# Fitting a nanobody to a helix and a strand

This site asks a binder to satisfy two kinds of chemistry at once. A helix and a nearby strand present oily side chains among polar and charged ones, which are costly to take out of water unless they find partners. The target is a polymerase nucleotidyl transferase domain-containing protein from Candidatus Marsarchaeota.

Target sequence: MVKAKSAIESQKRMAEVAKQIVEKVSEHFPIIEVRVFGSRARGDYLDTSDLDLIFVFEKLDAPKIELVQKISRFIKGNVDFLVMQKDEAQNSALVKSSKLLWDKQKGFDLTVFEC

Starting nanobody: QVQLQESGGGLVQAGGSLRLSCAASGFTVSNNAVGWYRQAPGKEREFVAAINRGGETDYADSVKGRFTISRDNAKNTVYLQMNSLKPEDTAVYYCAALFLRRGLYGFYWGQGTQVTVSS

Co-folded model of the target and the binder:
């Protein structure tokens, strides 16, 4: 029943896109974690991206809009995102329903792309 | 309804110039970061240039010194002046505007305009 090369290849492509984005962003910004949220993209081709990311900083050292504009240069594919400070993330319902993709100390957890 | 309409693409010899236009409707170009991205055959879409709300500009290293992004607020249009074009610049060029909606940042994209640089 479980297949298929196409399903495995799709998950590998999504994971690779996410990995490349996080690698570039972490090289240029002091993020401490990245989380994945939202499965809306699967049900709506017209209004949502395939991947929703949260970039978490220990402390924001610039206005959010400035960080967002600079991070957007590294975005590939249909990706929506937002930026949070750690204390904001600890109080966020979005973060509570999200999954950890990457942590500065532990690295990637790509199992978020497994069904 | 946000729309971005690119124009100005075409065929040009290496060393030549083109000016791309991105006419916007449904929003004011000075209220959003607006930029240009390109996608060459078989490659991922990549950043080219952006102009932010405050008018600050940024460029990919591969185009610095050759391309200039600018904005005409009266015409609600963003331009990309492309000089000293190289065959490597051949791509579909997309205008994109960065929006915040329901707490998320994402892009609205134009349809693209083809630029072909012959050797």
């Amino acid at each position: 029943m479980v297949k298929a090369k196409s399903a495995i290849e799709s998950q590998k492509r999504m994971a690779e896109v996410a990995k490349q984005i996080v690698e570039k962003v972490s090289e240029h910004f002091p993020i401490i974690e990245v989380r994945v949220f939202g499965s809306r993209a699967r049900g709506d081709y017209l209004d949502t991206s395939d991947l929703d990311l949260i970039f978490v900083f220990e402390k924001l050292d610039a206005p959010k809009i400035e960080l967002v504009q600079k991070i957007s240069r590294f975005i590939k594919g249909n990706v929506d995102f937002l930026v949070m400070q750690k204390d904001e993330a600890q109080n966020s319902a979005l973060v509570k329903s999200s999954k950890l993709l990457w942590d500065k100390q532990k690295g990637f957890d790509l199992t978020v792309f497994e069904c | 309804q946000v729309q971005l309409q690119e124009s100005g693409g075409g065929l040009v010899q290496a060393g030549g110039s083109l000016r791309l236009s991105c006419a916007a409707s449904g929003f004011t170009v000075s209220n959003n970061a607006v930029g240009w991205y390109r996608q060459a055959p078989g490659k991922e879409r990549e950043f080219v240039a952006a102009i932010n709300r405050g008018g600050e500009t940024d460029y990919a290293d591969s185009v610095k010194g050759r391309f200039t992004i600018s904005r005409d607020n009266a015409k609600n249009t963003v331009y990309l002046q492309m000089n000293s074009l190289k065959p490597e610049d051949t791509a579909v060029y997309y205008c994109a505007a960065l929006f915040l909606r329901r707490g998320l940042y994402g892009f609205y994209w134009g349809q693209g305009t083809q630029v072909t640089v012959s050797s």

Numbering runs sequentially along each chain, with no antibody scheme. None of these binders has been made or assayed; structures and outcomes alike are computed. Each design modifies the incumbent, the best variant so far.

## Design 1: G106→R

Q: The binder's G106, in CDR3, only grazes target D80. Is any binding penalty predicted from G106→R?

A: Yes, a large one. The variant cannot be placed reliably on the target, so there are no contacts to explain why. The starting nanobody remains the incumbent.

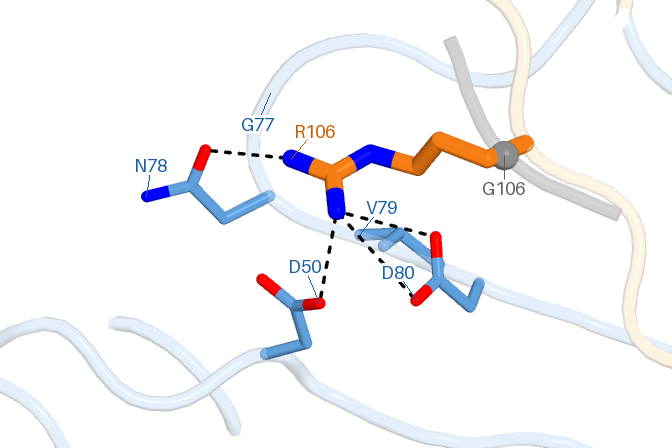
G106→R, with the old residue gray, the new one orange, and target D50, G77, N78, V79 and D80 blue. In every panel, a dashed line is a polar contact in that particular model; only those that persist from model to model count as bonds in the text.

## Design 2: L98→F

Q: L98 in CDR3 rests against V68, Q69 and S72 of the target helix. Is the L98→F variant expected to bind more tightly than the incumbent?

A: No, far less tightly, and leucine stays. No dependable binding arrangement emerges. Both residues are hydrophobic, so the ring's bulk or shape is the likely problem.

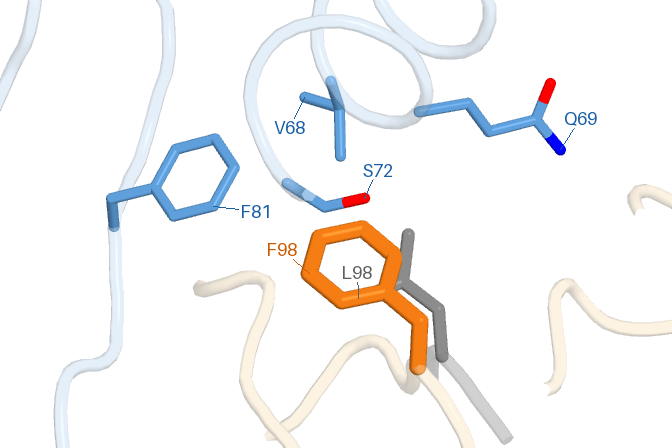
L98→F beside target V68, Q69, S72 and F81.

## Design 3: N52→Y and R101→N

Q: N52 in CDR2 touches target Q69, while R101 in CDR3 forms a salt bridge with target D80. With N52→Y and R101→N, is modelled binding tightened or loosened?

A: Loosened, by the look of it, and neither is kept. The nanobody sits differently, with Y52 lying against target K64 and I65 and hydrogen-bonding to their backbone. Its N101 has no stable partner. Either substitution could be responsible.

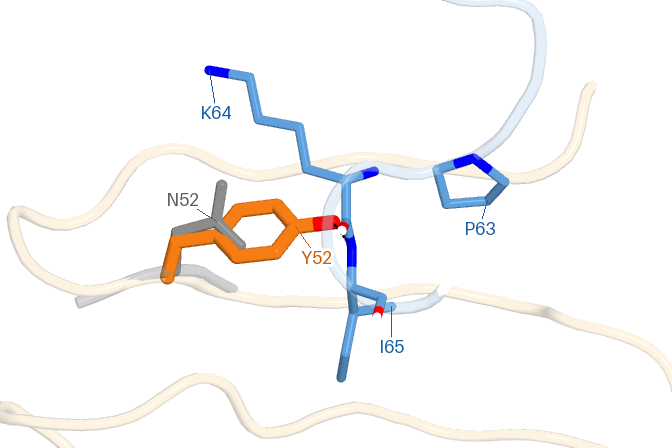
N52→Y near target P63, K64 and I65, with the old binder overlaid on the new pose.

## Design 4: R53→S and F107→L

Q: R53 in CDR2 brushes target Q69, and F107 in CDR3 leans on target S72. Which predicted bin fits R53→S plus F107→L: stronger binder, weaker binder, or no change?

A: Stronger binder, and both carry forward. S53 hydrogen-bonds to target Q69, while L107 meets target I75, a plausible hydrophobic match. Binder E44 gains a salt bridge to target K76, and binder R101 loses its bridge to target D80. This comparison cannot divide the credit.

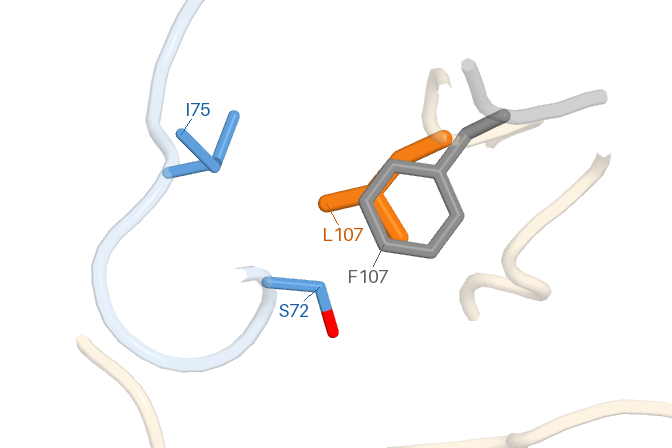
F107→L with target S72 and I75.

## Design 5: D58→P

Q: D58 in CDR2 lies against target R73 and forms a salt bridge with it. How would you characterise the computed outcome of D58→P?

A: Severely impaired binding, so aspartate stays. The model finds no convincing placement. Proline removes the negative charge and restricts the backbone, and either effect could matter.

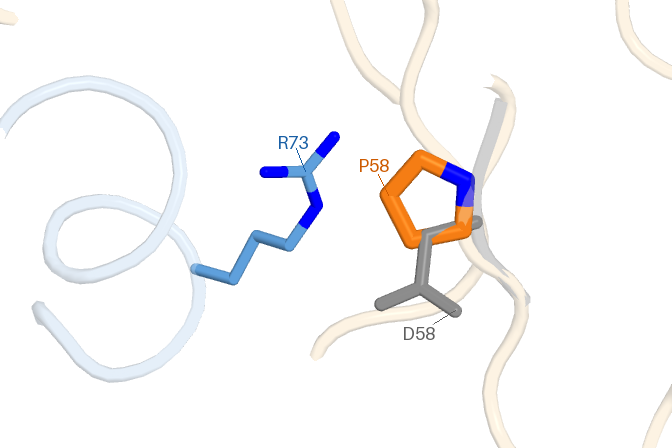
D58→P near target R73, with the variant overlaid on the earlier pose.

## Design 6: S53→Y

Q: The binder's S53 hydrogen-bonds to target Q69. Is predicted binding gained or reduced with S53→Y?

A: Neither; it's about unchanged, and serine stays. Tyrosine rests against Q69, perhaps making up in surface contact for the lost hydrogen bond.

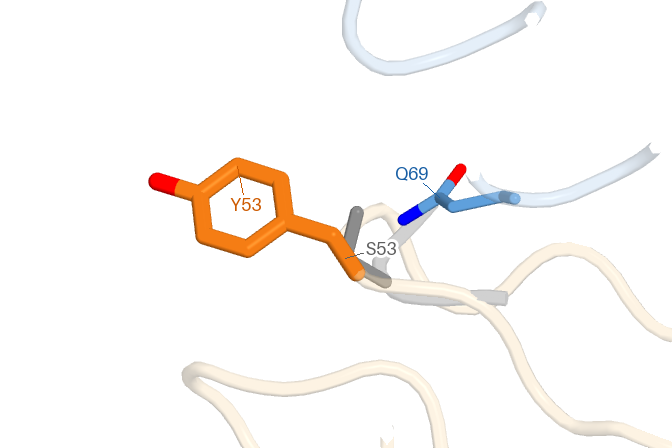
S53→Y beside target Q69.

## Design 7: G103→E

Q: G103 in CDR3 scarcely reaches target L82. Any predicted binding penalty from G103→E?

A: None to speak of, and no bonus either, so glycine stays. Glutamate also just skims L82, suggesting a peripheral position. Binder R101 regains its bridge to target D80, and binder W109 hydrogen-bonds to target G77's backbone, without evident net benefit.

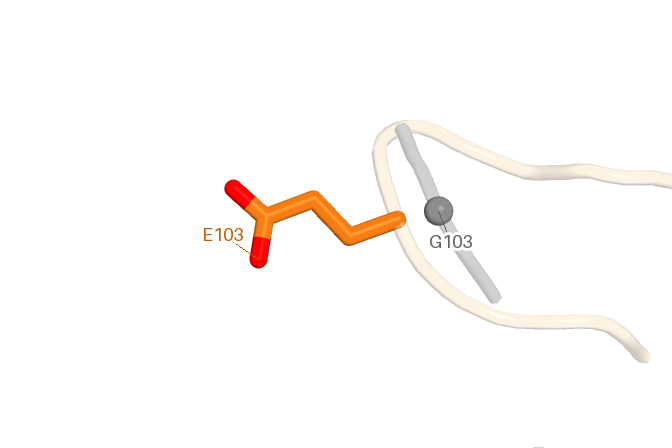
G103→E, with no target residue near enough to draw.

## Design 8: G106→R

Q: The binder's G106 now lightly touches target V79 and D80. Is the G106→R variant predicted to bind more tightly than this incumbent?

A: Yes, more tightly, and it takes over. R106 forms salt bridges with target D50 and D80, and touches and hydrogen-bonds to target N78. Binder Y37 and L107 gain contact with target R73 and S72, respectively.

A positive charge suits this acidic patch, yet the same substitution fares badly in design 1. The backgrounds differ only by R53→S and F107→L, so one or both presumably let the arginine fit.

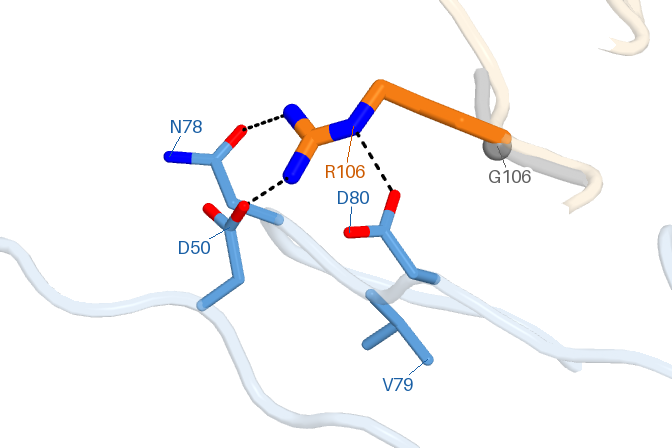
G106→R with target D50, N78, V79 and D80.

## Design 9: L98→K

Q: The binder's L98 nestles among target V68, Q69, S72 and F81. With L98→K, is modelled binding tightened or loosened?

A: Greatly loosened, it appears, and leucine stays. No trustworthy complex emerges. Lysine probably brings an unpaired charge into largely oily surroundings while giving up leucine's branched shape.

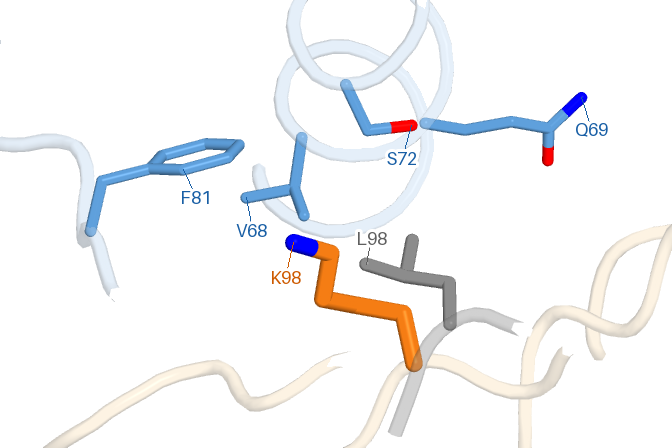
L98→K among target V68, Q69, S72 and F81.

## Design 10: A33→Y

Q: A33 in CDR1 contacts target Q69. Does the prediction sort A33→Y under stronger binder, weaker binder, or no change?

A: Stronger binder, and the new incumbent. Y33 spans target Q69 and S72, probably covering helix surface that alanine cannot reach. Binder S53 recovers its hydrogen bond to Q69, although binder R106 and L107 no longer rest against target N78 and S72, respectively.

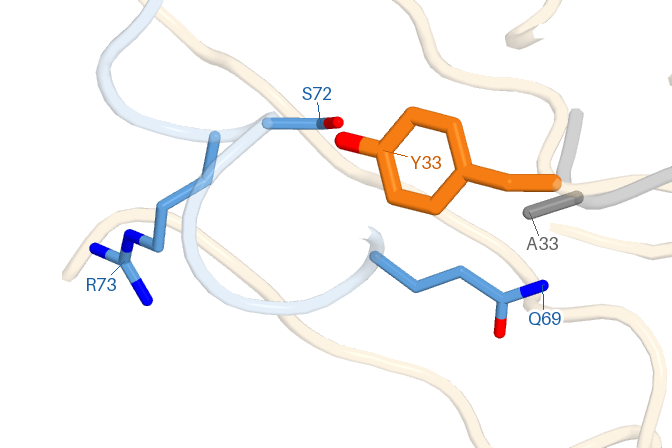
A33→Y alongside target Q69, S72 and R73.

## Design 11: Y105→F

Q: Y105 in CDR3 covers target I65, V68 and F81, and its backbone hydrogen-bonds to that of F81. How is the predicted outcome of Y105→F best characterised?

A: Essentially unchanged binding, and tyrosine stays. Phenylalanine preserves all these contacts, so the hydroxyl seems dispensable on this hydrophobic patch.

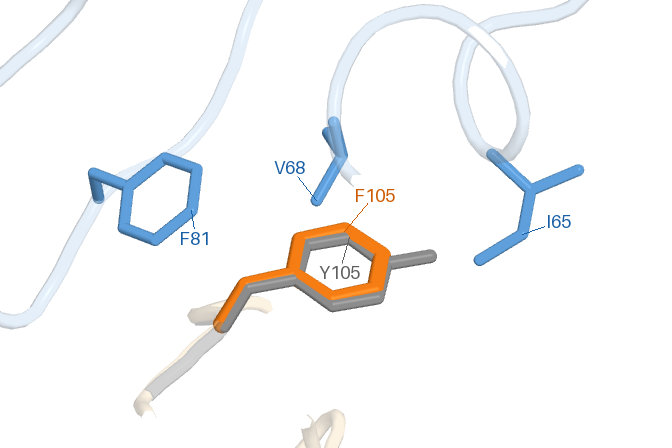
Y105→F with target I65, V68 and F81.

## Design 12: L98→Y

Q: The binder's L98 now contacts target V68, Q69 and F81. Is computed binding gained or reduced with L98→Y?

A: Sharply reduced, and the incumbent stands. Y98 touches target V68, S72 and F81, but the nanobody shifts. Its S53 loses the bond to target Q69, and its L104 leaves target F37 and D80. New contacts from binder E44 and Y59 do not compensate. Like phenylalanine, tyrosine seems too bulky here.

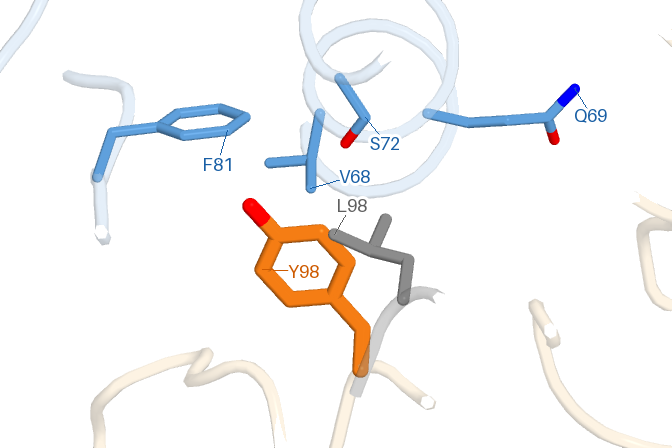
L98→Y near target V68, Q69, S72 and F81.

## Design 13: G103→L and Y105→M

Q: Binder G103 grazes target L82, while binder Y105 covers target I65, V68 and F81. Any expected binding penalty from G103→L with Y105→M?

A: Yes, a penalty, and neither is kept. L103 still hardly reaches L82. M105 retains V68, F81 and the backbone hydrogen bond but loses I65. The missing ring is a plausible cause, though neither substitution is tried alone.

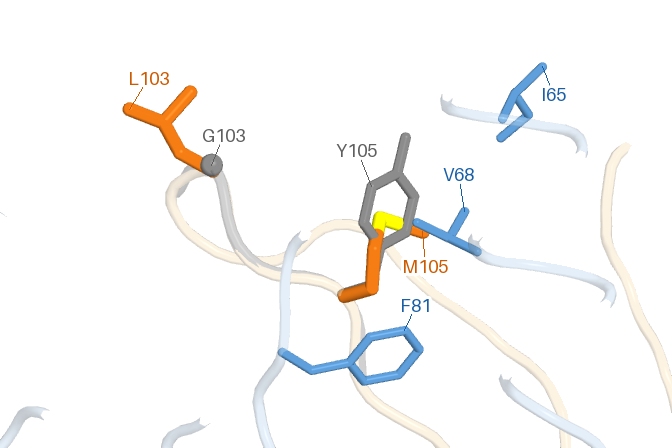
Y105→M and G103→L with target I65, V68 and F81.

## Design 14: Y33→I

Q: The binder's Y33 lies across target Q69 and S72. Does the Y33→I variant bind more tightly than the incumbent in the model?

A: No, much less tightly, so tyrosine stays. I33 reaches only Q69. Binder S53 loses its hydrogen bond, binder D58 no longer lies snugly against target R73, and binder L98 trades target V68 for S72. A shorter, branched side chain apparently cannot seat the helix as the flat ring does.

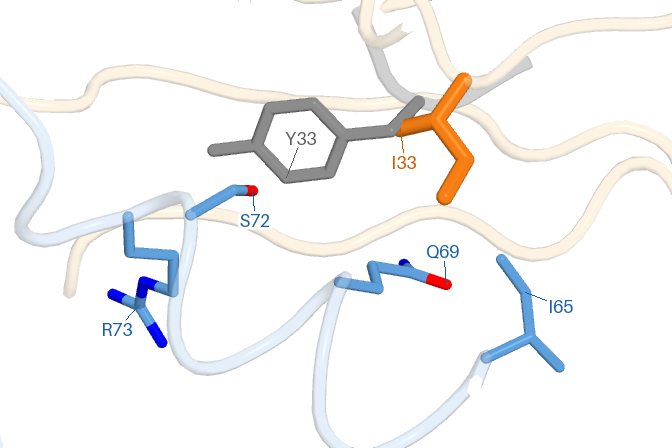
Y33→I beside target I65, Q69, S72 and R73.

## Design 15: R101→H

Q: The binder's R101 currently has no lasting target contact. With R101→H, is predicted binding tightened or loosened?

A: Seemingly neither, and arginine stays. Histidine finds no consistent partner either, so the position probably contributes little in this incumbent.

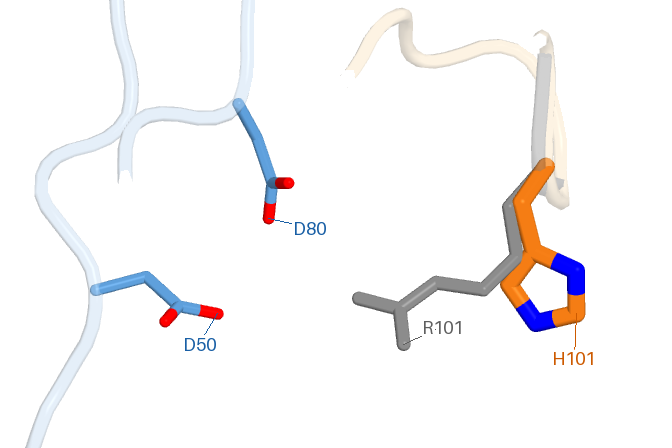
R101→H with target D50 and D80.

## Design 16: L107→F

Q: The binder's L107 sits against target I75. Where does the prediction put L107→F: stronger binder, weaker binder, or no change?

A: Much weaker binder, so leucine stays. F107 contacts target S72 and F81 instead of I75. Binder Y59 gains a backbone hydrogen bond to target R73, but binder S53, L98 and L104 lose their links to target Q69, F81 and D80, respectively. The ring seems to unsettle the wider interface, which suggests that leucine also matters in design 4.

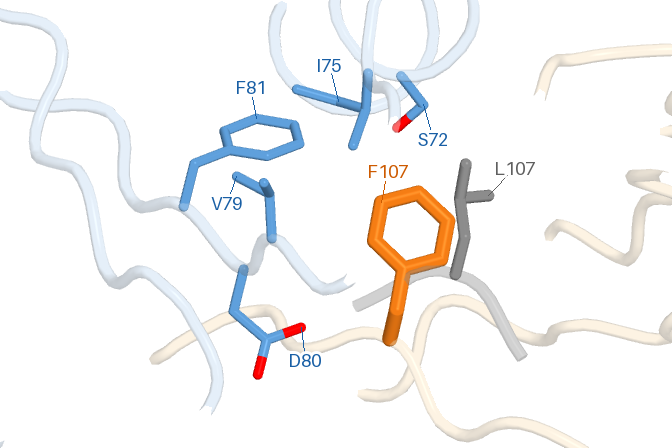
L107→F among target S72, I75, V79, D80 and F81.

## The overall result

Design 10 is the best of the series, carrying A33→Y, R53→S, G106→R and F107→L. Its predicted binding is far better than the starting nanobody's, and its interface is modelled with confidence.

Final sequence: QVQLQESGGGLVQAGGSLRLSCAASGFTVSNNYVGWYRQAPGKEREFVAAINSGGETDYADSVKGRFTISRDNAKNTVYLQMNSLKPEDTAVYYCAALFLRRGLYRLYWGQGTQVTVSS

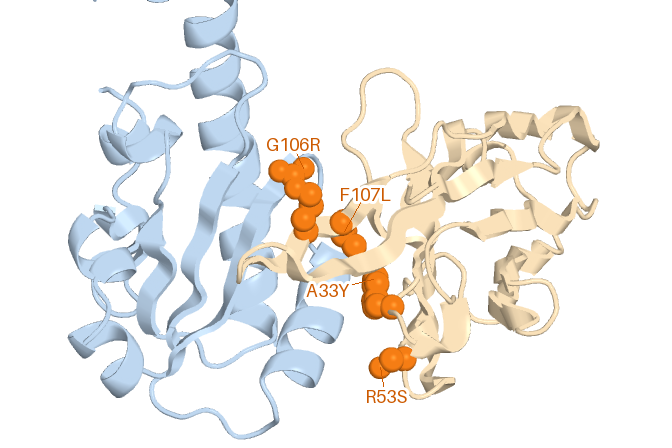
The final complex, with the target pale blue, the binder pale orange, and side chains that differ from the start as orange spheres.

## What this target wants

Along the target helix, the predictions favor tyrosine at binder position 33, leucine at 98 and an aromatic ring at 105, whose backbone also pairs with the target strand. Binder L107 meets target I75, and binder L104, never varied here, covers target F37, D80 and L82.

They also favor complementary charges. Binder D58 pairs with target R73, which the nanobody's framework residues Y37 and F47 also touch. Binder R106 pairs with target D50 and D80, though its benefit appears only in the background carrying S53 and L107. Binder positions 53, 101 and 103 tolerate the single substitutions tried.

The predictions disfavor a ring or lysine at binder position 98, proline at 58, isoleucine at 33 and phenylalanine at 107. On this surface, a hydrophobic side chain appears to help only when its shape also fits.